Interviewer: What surface of the target does this binder cover?

Designer: The target is a DUF4325 domain-containing protein from Cyclobacteriaceae. The binder, a nanobody, lays its CDR3 loop along a strand and the loop after it, and across a neighbouring helix. Every structure and outcome here is computed, with no experimental confirmation.

Interviewer: The target sequence is: MLIRVAHIVKETFTNQAGHDFYLHLKEVLKKGETIEVSFKDASAPSSSFLNSSFGALIEEIGLQEFLSLVKPRELTPTQAQMLKYYIQGFKSDSTKH

The starting nanobody is: QVQLQESGGGLVQAGGSLRLSCAASGRTSSIKSMGWYRQAPGKERELVATISSDGRTRYADSVRGRFTIARDNAKNTVYLQMNSLNPEDTAVYYCNAESKSGDFNFRISYWGQGTQVTVSS

The predicted pose of the binder on its target:
């Protein structure tokens, strides 16, 4: 299933927008499908946005399950670098549940 | 990273043909698919055609039967043959490459600067 960040939230730099996106991700995940998350036309996400969206989901379901279900697509190289660094923080913190 | 260079755009009369080319350079071994998108003034960018590294193609309904995408893997170049052009095909055409990040199953989009295609009646 494909969802677009820019169609779900008005911006990608606040905790509130991140939480709104997280809630949408949870609704889609109830269907048991993998989610392709497109960053087409989205601003580069802030750490505040990521903490409330991908970070919250990783804490809830764990990093491996998150990576198997959520597939970031249409990333700019800058967005990809930011997401890589963000997710690498969870790899070094393997005790999060 | 990956750089994309488009060529082949221009002005053509309705019913005519053009062939677009897009050459990829840089870290091309990670490219999973290449393709073409287009954007007309006041409209969202839309898919035209894609070709995966295994040769599978996908076309927008509006161009099926008229446009053909092909890829030369040795040159890391994708071509879009556009036949039976009509004024509705007028747009900036963008080359796209999707590459795979090895660590997290990301797909990174690289874009060319675009080439104008104008179809006159």
């Amino acid at each position: 299933m494909l969802i677009r960040v820019a169609h779900i939230v008005k911006e990608t730099f606040t905790n509130q927008a991140g939480h709104d996106f997280y809630l949408h991700l949870k609704e889609v995940l109830k269907k048991g499908e993998t989610i392709e998350v497109s960053f087409k036309d989205a601003s580069a996400p802030s750490s505040s946005f990521l903490n409330s969206s991908f970070g919250a989901l990783i804490e809830e379901i764990g990093l491996q399950e998150f990576l198997s279900l959520v597939k970031p697509r249409e990333l700019t190289p800058t967005q990809a670098q930011m997401l890589k660094y963000y997710i690498q923080g969870f790899k070094s913190d393997s005790t999060k549940h | 990273q990956v750089q994309l260079q488009e060529s082949g755009g221009g002005l053509v009369q309705a019913g005519g043909s053009l062939r677009l080319s897009c050459a990829a350079s840089g870290r091309t071994s990670s490219i999973k698919s290449m393709g073409w998108y287009r954007q007309a003034p006041g409209k969202e960018r839309e898919l035209v055609a894609t070709i995966s590294s295994d040769g599978r193609t996908r076309y927008a309904d509006s161009v099926r039967g008229r446009f053909t995408i092909a890829r030369d893997n040795a040159k890391n170049t994708v071509y879009l043959q556009m036949n039976s052009l009509n004024p509705e095909d007028t747009a900036v055409y963008y080359c796209n490459a999707e590459s795979k990040s090895g660590d997290f199953n990301f797909r990174i989009s690289y874009w060319g600067q675009g080439t104008q295609v104008t179809v006159s009646s």

Numbering runs sequentially along each chain, without an antibody scheme. The binder's Phe104 rests against target Leu67, Lys84, Ile87, Gln88 and Lys91, and its Ser109 makes a backbone hydrogen bond with target Leu75. What would you expect from F104P with S109R?

Designer: Expect weaker binding, likely. No reliable bound structure emerges. Proline removes a broad aromatic surface and arginine adds bulk and charge, but the two effects can't be separated. The starting design remains the current lead.

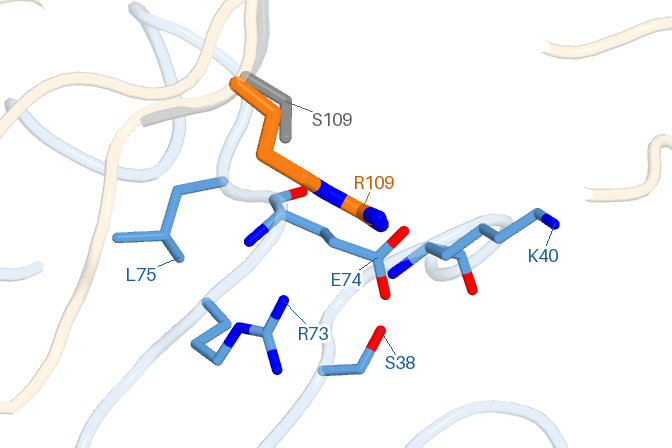
S109R is overlaid on the earlier pose near target Arg73, Glu74 and Leu75, with the old side chain gray, the new one orange and target residues blue. Only one of the repeated predictions is pictured each time, with dashes for its possible hydrogen bonds; the text goes by what most predictions agree on, which may be fewer bonds.

Interviewer: Tell me whether F104S alone, replacing that same ring against the helix, gains or loses affinity.

Designer: It loses predicted affinity and is dropped. Its placement is uncertain, but serine is probably too small and polar to cover target Ile87 and the hydrocarbon stems of the nearby lysines.

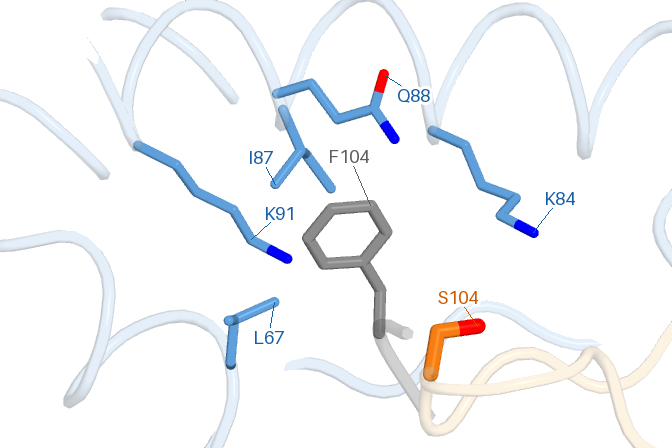
F104S is shown with target Leu67, Lys84, Ile87, Gln88 and Lys91.

Interviewer: Binder Phe106 touches target Pro72, Leu75, Ala80, Leu83, Lys84 and Ile87. Binder Arg107 pairs its backbone with target Pro72, Glu74 and Leu75, and lies against Arg73. Would you expect F106L with R107I to help engagement?

Designer: Yes, it should help, and this becomes the current lead. Leu106 keeps the old contacts except Leu83 and Ile87. Ile107 keeps the backbone bonds and still touches target Arg73, which now forms a salt bridge with binder Glu98. Removing a positive charge beside Arg73 plausibly helps, though neither substitution is isolated.

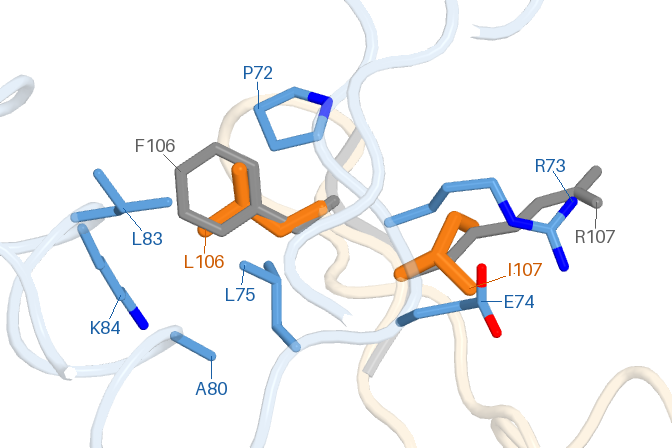
F106L and R107I are shown with target Pro72, Arg73, Leu75, Ala80 and Lys84.

Interviewer: Binder Phe104 still lies on the helix, and Ser109 now touches target Glu74 as well as bonding to Leu75. How would you describe the impact of F104Y with S109D?

Designer: Negligible, most likely, in the prediction, so neither is carried forward here. Tyr104 keeps the ring's contacts. Asp109 keeps the backbone bond but puts negative charge near Glu74, while binder Glu98 is no longer close to that residue. The substitutions could each be neutral, or they could cancel.

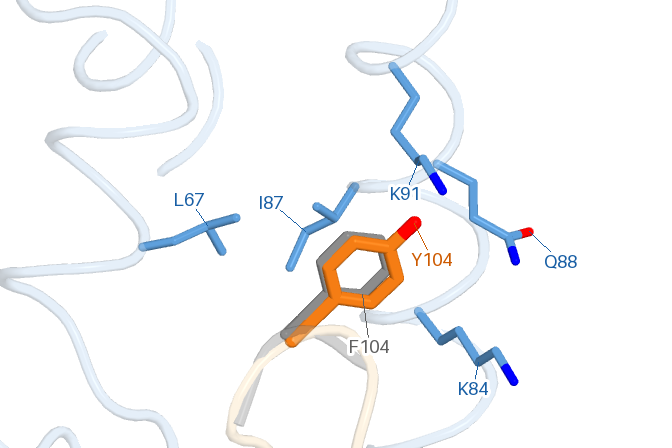
F104Y is shown with target Leu67, Lys84, Ile87, Gln88 and Lys91.

Interviewer: Binder Glu98 pairs with target Arg73 but sits near the like-charged Glu74. True or false: E98W strengthens binding.

Designer: False; predicted binding gets much weaker, and Glu98 stays. No convincing complex forms. Tryptophan can't make the salt bridge, and its bulk may also disturb the base of CDR3.

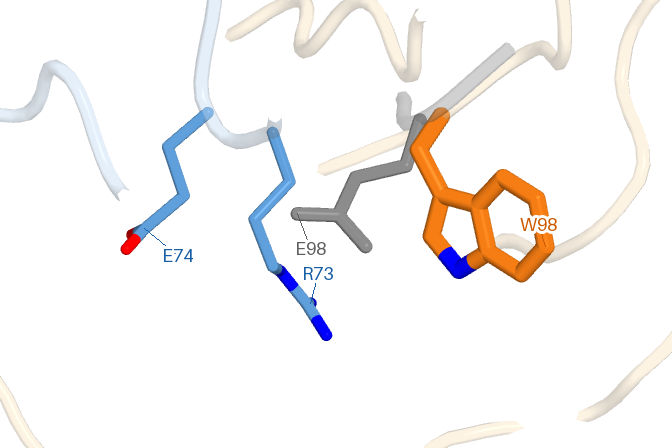
E98W is shown with target Arg73 and Glu74.

Interviewer: Binder Leu106 nestles among target Pro72, Leu75, Ala80 and Lys84, beside the helix patch under Phe104. Does F104V with L106K leave binding intact?

Designer: No, it severely impairs modelled binding and is set aside. With no dependable pose, I can only infer that valine covers too little and lysine brings charge into a largely nonpolar site.

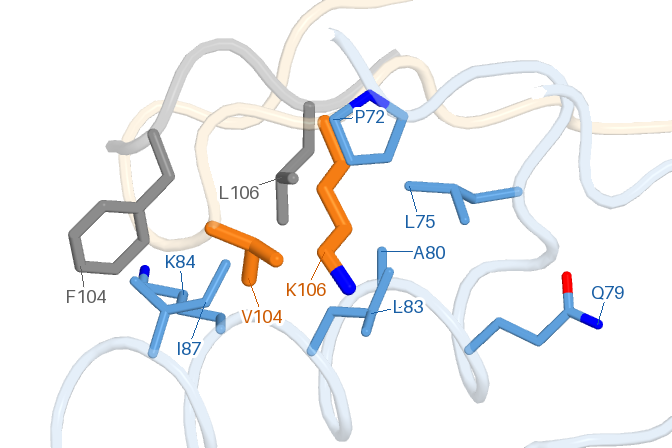
F104V and L106K are overlaid on the earlier pose near target Pro72, Leu75, Ala80 and Ile87.

Interviewer: Binder Ile108 leans on target Pro77 and Ala80. What would you expect from I108K?

Designer: Expect much weaker binding, likely, so Ile108 stays. The nanobody can't be placed with confidence. Proline and alanine offer a small hydrophobic surface, which probably gives lysine nothing to offset its charge.

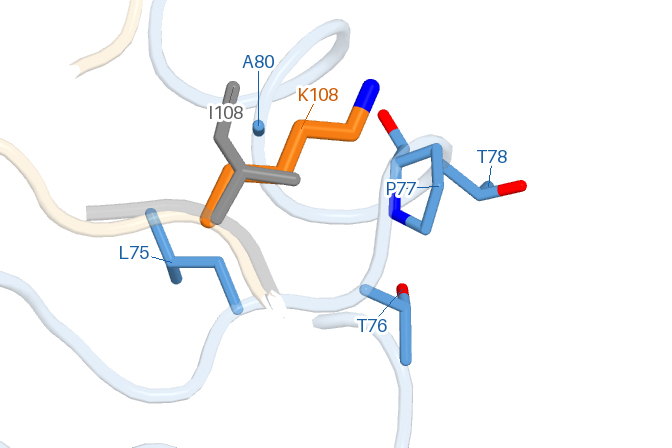
I108K is overlaid on the earlier pose near target Thr76, Pro77 and Ala80.

Interviewer: Binder Phe104 touches target Lys84 and Lys91, while Ile107 follows the strand against target Arg73. Tell me whether F104K with I107A gains or loses affinity.

Designer: It loses a great deal of computed affinity and isn't kept. The bound arrangement is unresolved. Lys104 may be repelled by those lysines, and alanine would offer Arg73 less surface.

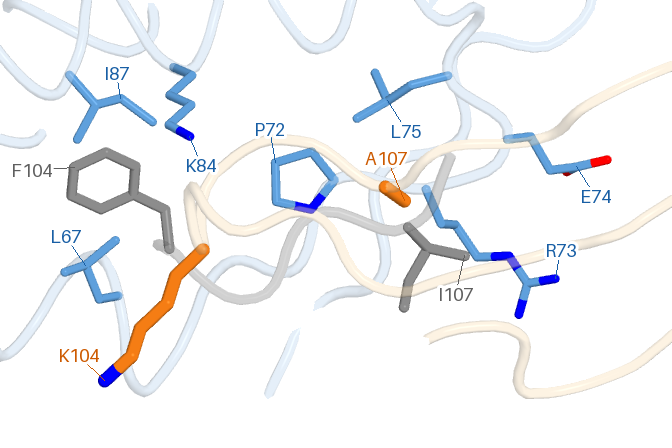
F104K and I107A are overlaid on the earlier pose near target Leu67, Arg73, Lys84 and Ile87.

Interviewer: Take binder Leu106, in its nonpolar site by target Leu75, and Ile107, beside target Arg73. Would you expect L106Q with I107M to help?

Designer: No, it is predicted to hinder engagement badly, and the current lead stands. There is no trustworthy structure to inspect. Burying glutamine's amide could be costly, and methionine may favor an extended backbone less than isoleucine does.

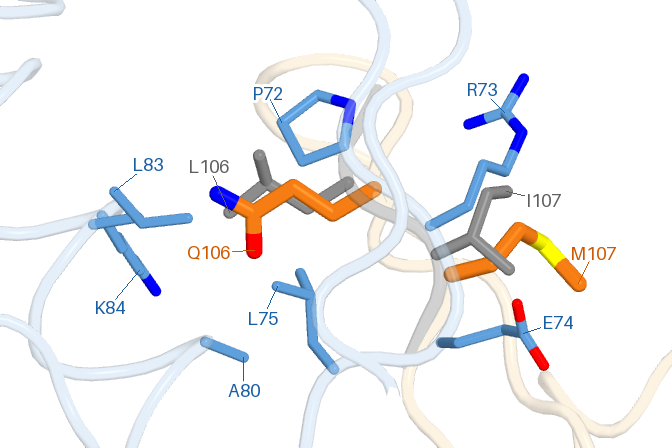
L106Q and I107M are shown with target Pro72, Arg73, Leu75 and Ala80.

Interviewer: Binder Ser109 touches target Glu74 and bonds to the Leu75 backbone. How would you describe the impact of S109D alone?

Designer: Positive, most likely, for predicted binding, and it joins the current lead. The backbone bond persists, and Asp109 takes over from binder Glu98 as the negative charge near Glu74. Those contacts don't clearly explain the gain. Since the same substitution brings no net benefit alongside F104Y, tyrosine probably carries a cost.

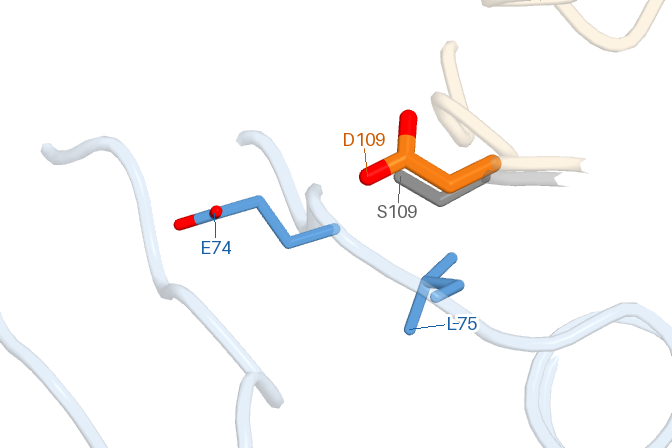
S109D is shown with target Glu74 and Leu75.

Interviewer: Binder Phe104 and Leu106 cover adjoining patches that meet at target Lys84. True or false: F104V with L106I strengthens binding.

Designer: False; modelled binding gets far weaker, and the pair is discarded. No clear docking appears, although both residues remain hydrophobic. Size and shape probably matter too: valine lacks the ring's reach, and isoleucine branches closer to the backbone than leucine.

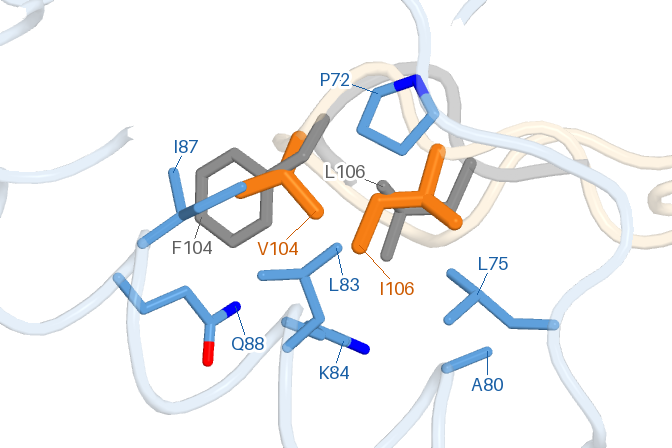
F104V and L106I are shown with target Pro72, Leu75, Lys84 and Ile87.

Interviewer: Binder Ser101 has no lasting target contact, and Asp103 forms a salt bridge with target Lys84. Does S101D with D103E leave binding intact?

Designer: Yes, and it improves it in the prediction, so both are carried forward. Asp101 now lies against Lys84 and takes over that salt bridge, while the longer Glu103 reaches target Lys91. Giving each lysine an acidic partner is the likely benefit, with credit going to the pair.

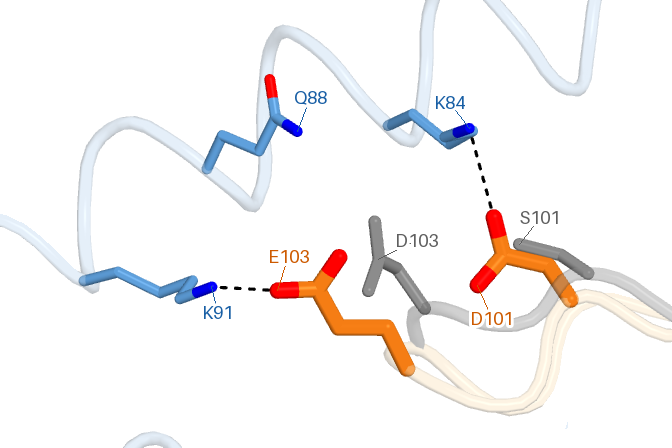
S101D and D103E are shown with target Lys84, Gln88 and Lys91.

Interviewer: Between those acids, binder Gly102 makes no consistent contact. What would you expect from G102A?

Designer: Expect stronger binding, probably, and this step updates the current lead. Ala102 makes no stable contact either. However, binder Asn105 gains a hydrogen bond to the target's Val70 backbone, Asn105 and Ile107 both meet target Lys71, and Phe104 leaves target Leu67. Alanine may restrict the loop to a shape that fits the strand better.

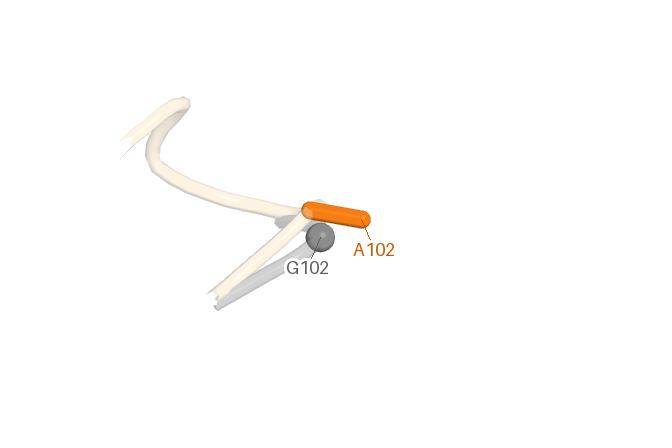
G102A is shown with no target residue close enough to draw.

Interviewer: In CDR2, binder Arg56 has no regular partner on the target. Tell me whether R56S gains or loses affinity.

Designer: Neither; predicted affinity is about the same, and Arg56 stays. Serine finds no partner either, so the position probably lies outside the interface.

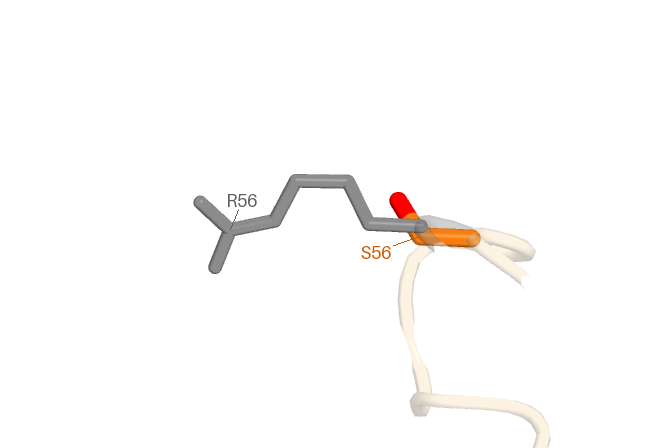
R56S is shown with no target residue within drawing range.

Interviewer: Binder Asp101 pairs with target Lys84, and Phe104 covers target Lys84, Ile87, Gln88 and Lys91. Would you expect D101N with F104A to help?

Designer: No, I expect it to hinder engagement greatly, and it isn't kept. No firm binding geometry emerges. Asparagine lacks the charge and alanine lacks the ring, so both may loosen the hold on the helix.

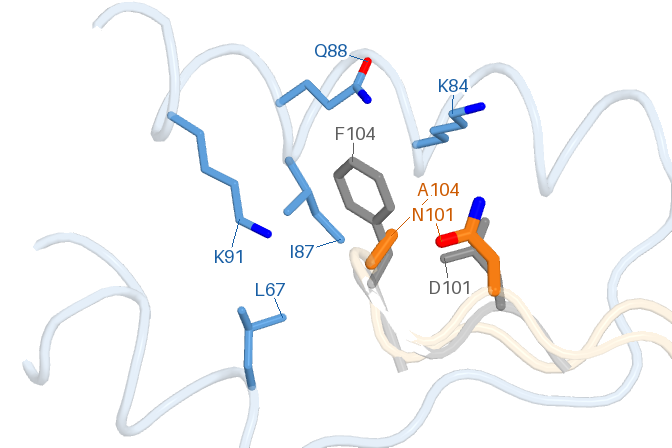
D101N and F104A are shown with target Lys84, Ile87, Gln88 and Lys91.

Interviewer: With binder Phe104 on that helix and Leu106 against target Pro72, Leu75, Ala80 and Lys84, how would you describe the impact of F104D with L106Y?

Designer: Strongly negative, most likely, for computed binding, so the current lead is unchanged. The pose is too uncertain to read. Aspartate probably can't replace the ring's packing despite the nearby lysines, and tyrosine may push a hydroxyl into nonpolar surroundings.

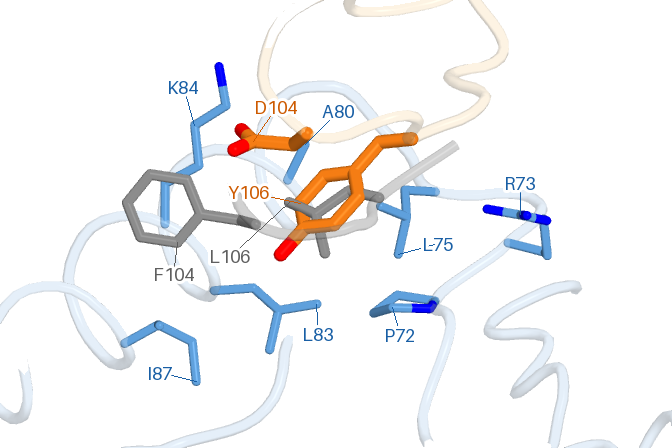
F104D and L106Y are shown with target Pro72, Leu75, Ala80, Lys84 and Ile87.

Interviewer: Which design comes out best overall?

Designer: The one carrying S101D, G102A, D103E, F106L, R107I and S109D. Its predicted binding is far better than the start's, with moderate confidence in the modelled interface.

Its sequence is: QVQLQESGGGLVQAGGSLRLSCAASGRTSSIKSMGWYRQAPGKERELVATISSDGRTRYADSVRGRFTIARDNAKNTVYLQMNSLNPEDTAVYYCNAESKDAEFNLIIDYWGQGTQVTVSS

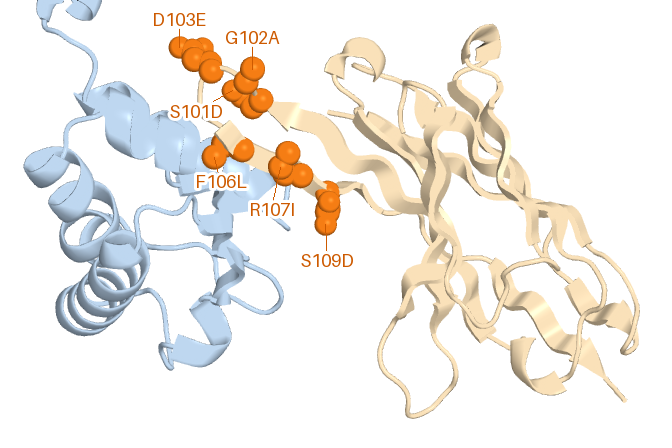
The whole final complex is shown with the target pale blue, the binder pale orange and side chains that differ from the start as orange spheres.

Interviewer: What does this target want from a binder?

Designer: The predictions favor a CDR3 whose backbone at 107 and 109 pairs with the target's Pro72 to Leu75 stretch, with hydrophobic side chains alongside. That means phenylalanine at 104 over target Ile87, leucine at 106 by Leu75 and Ala80, and isoleucine at 108 on Pro77, which binder Tyr110 also touches. An uncharged isoleucine at 107 appears to suit target Arg73.

Around that core, they favor acids, with binder Glu98, Asp101 and Glu103 facing target Arg73, Lys84 and Lys91 respectively. Binder Ala102 and Asp109 also help, for less certain reasons. They disfavor losing the ring at 104, lysine at 108 and tryptophan at 98. Charged or polar residues at 106 look unfavorable too, although that evidence comes only from paired substitutions.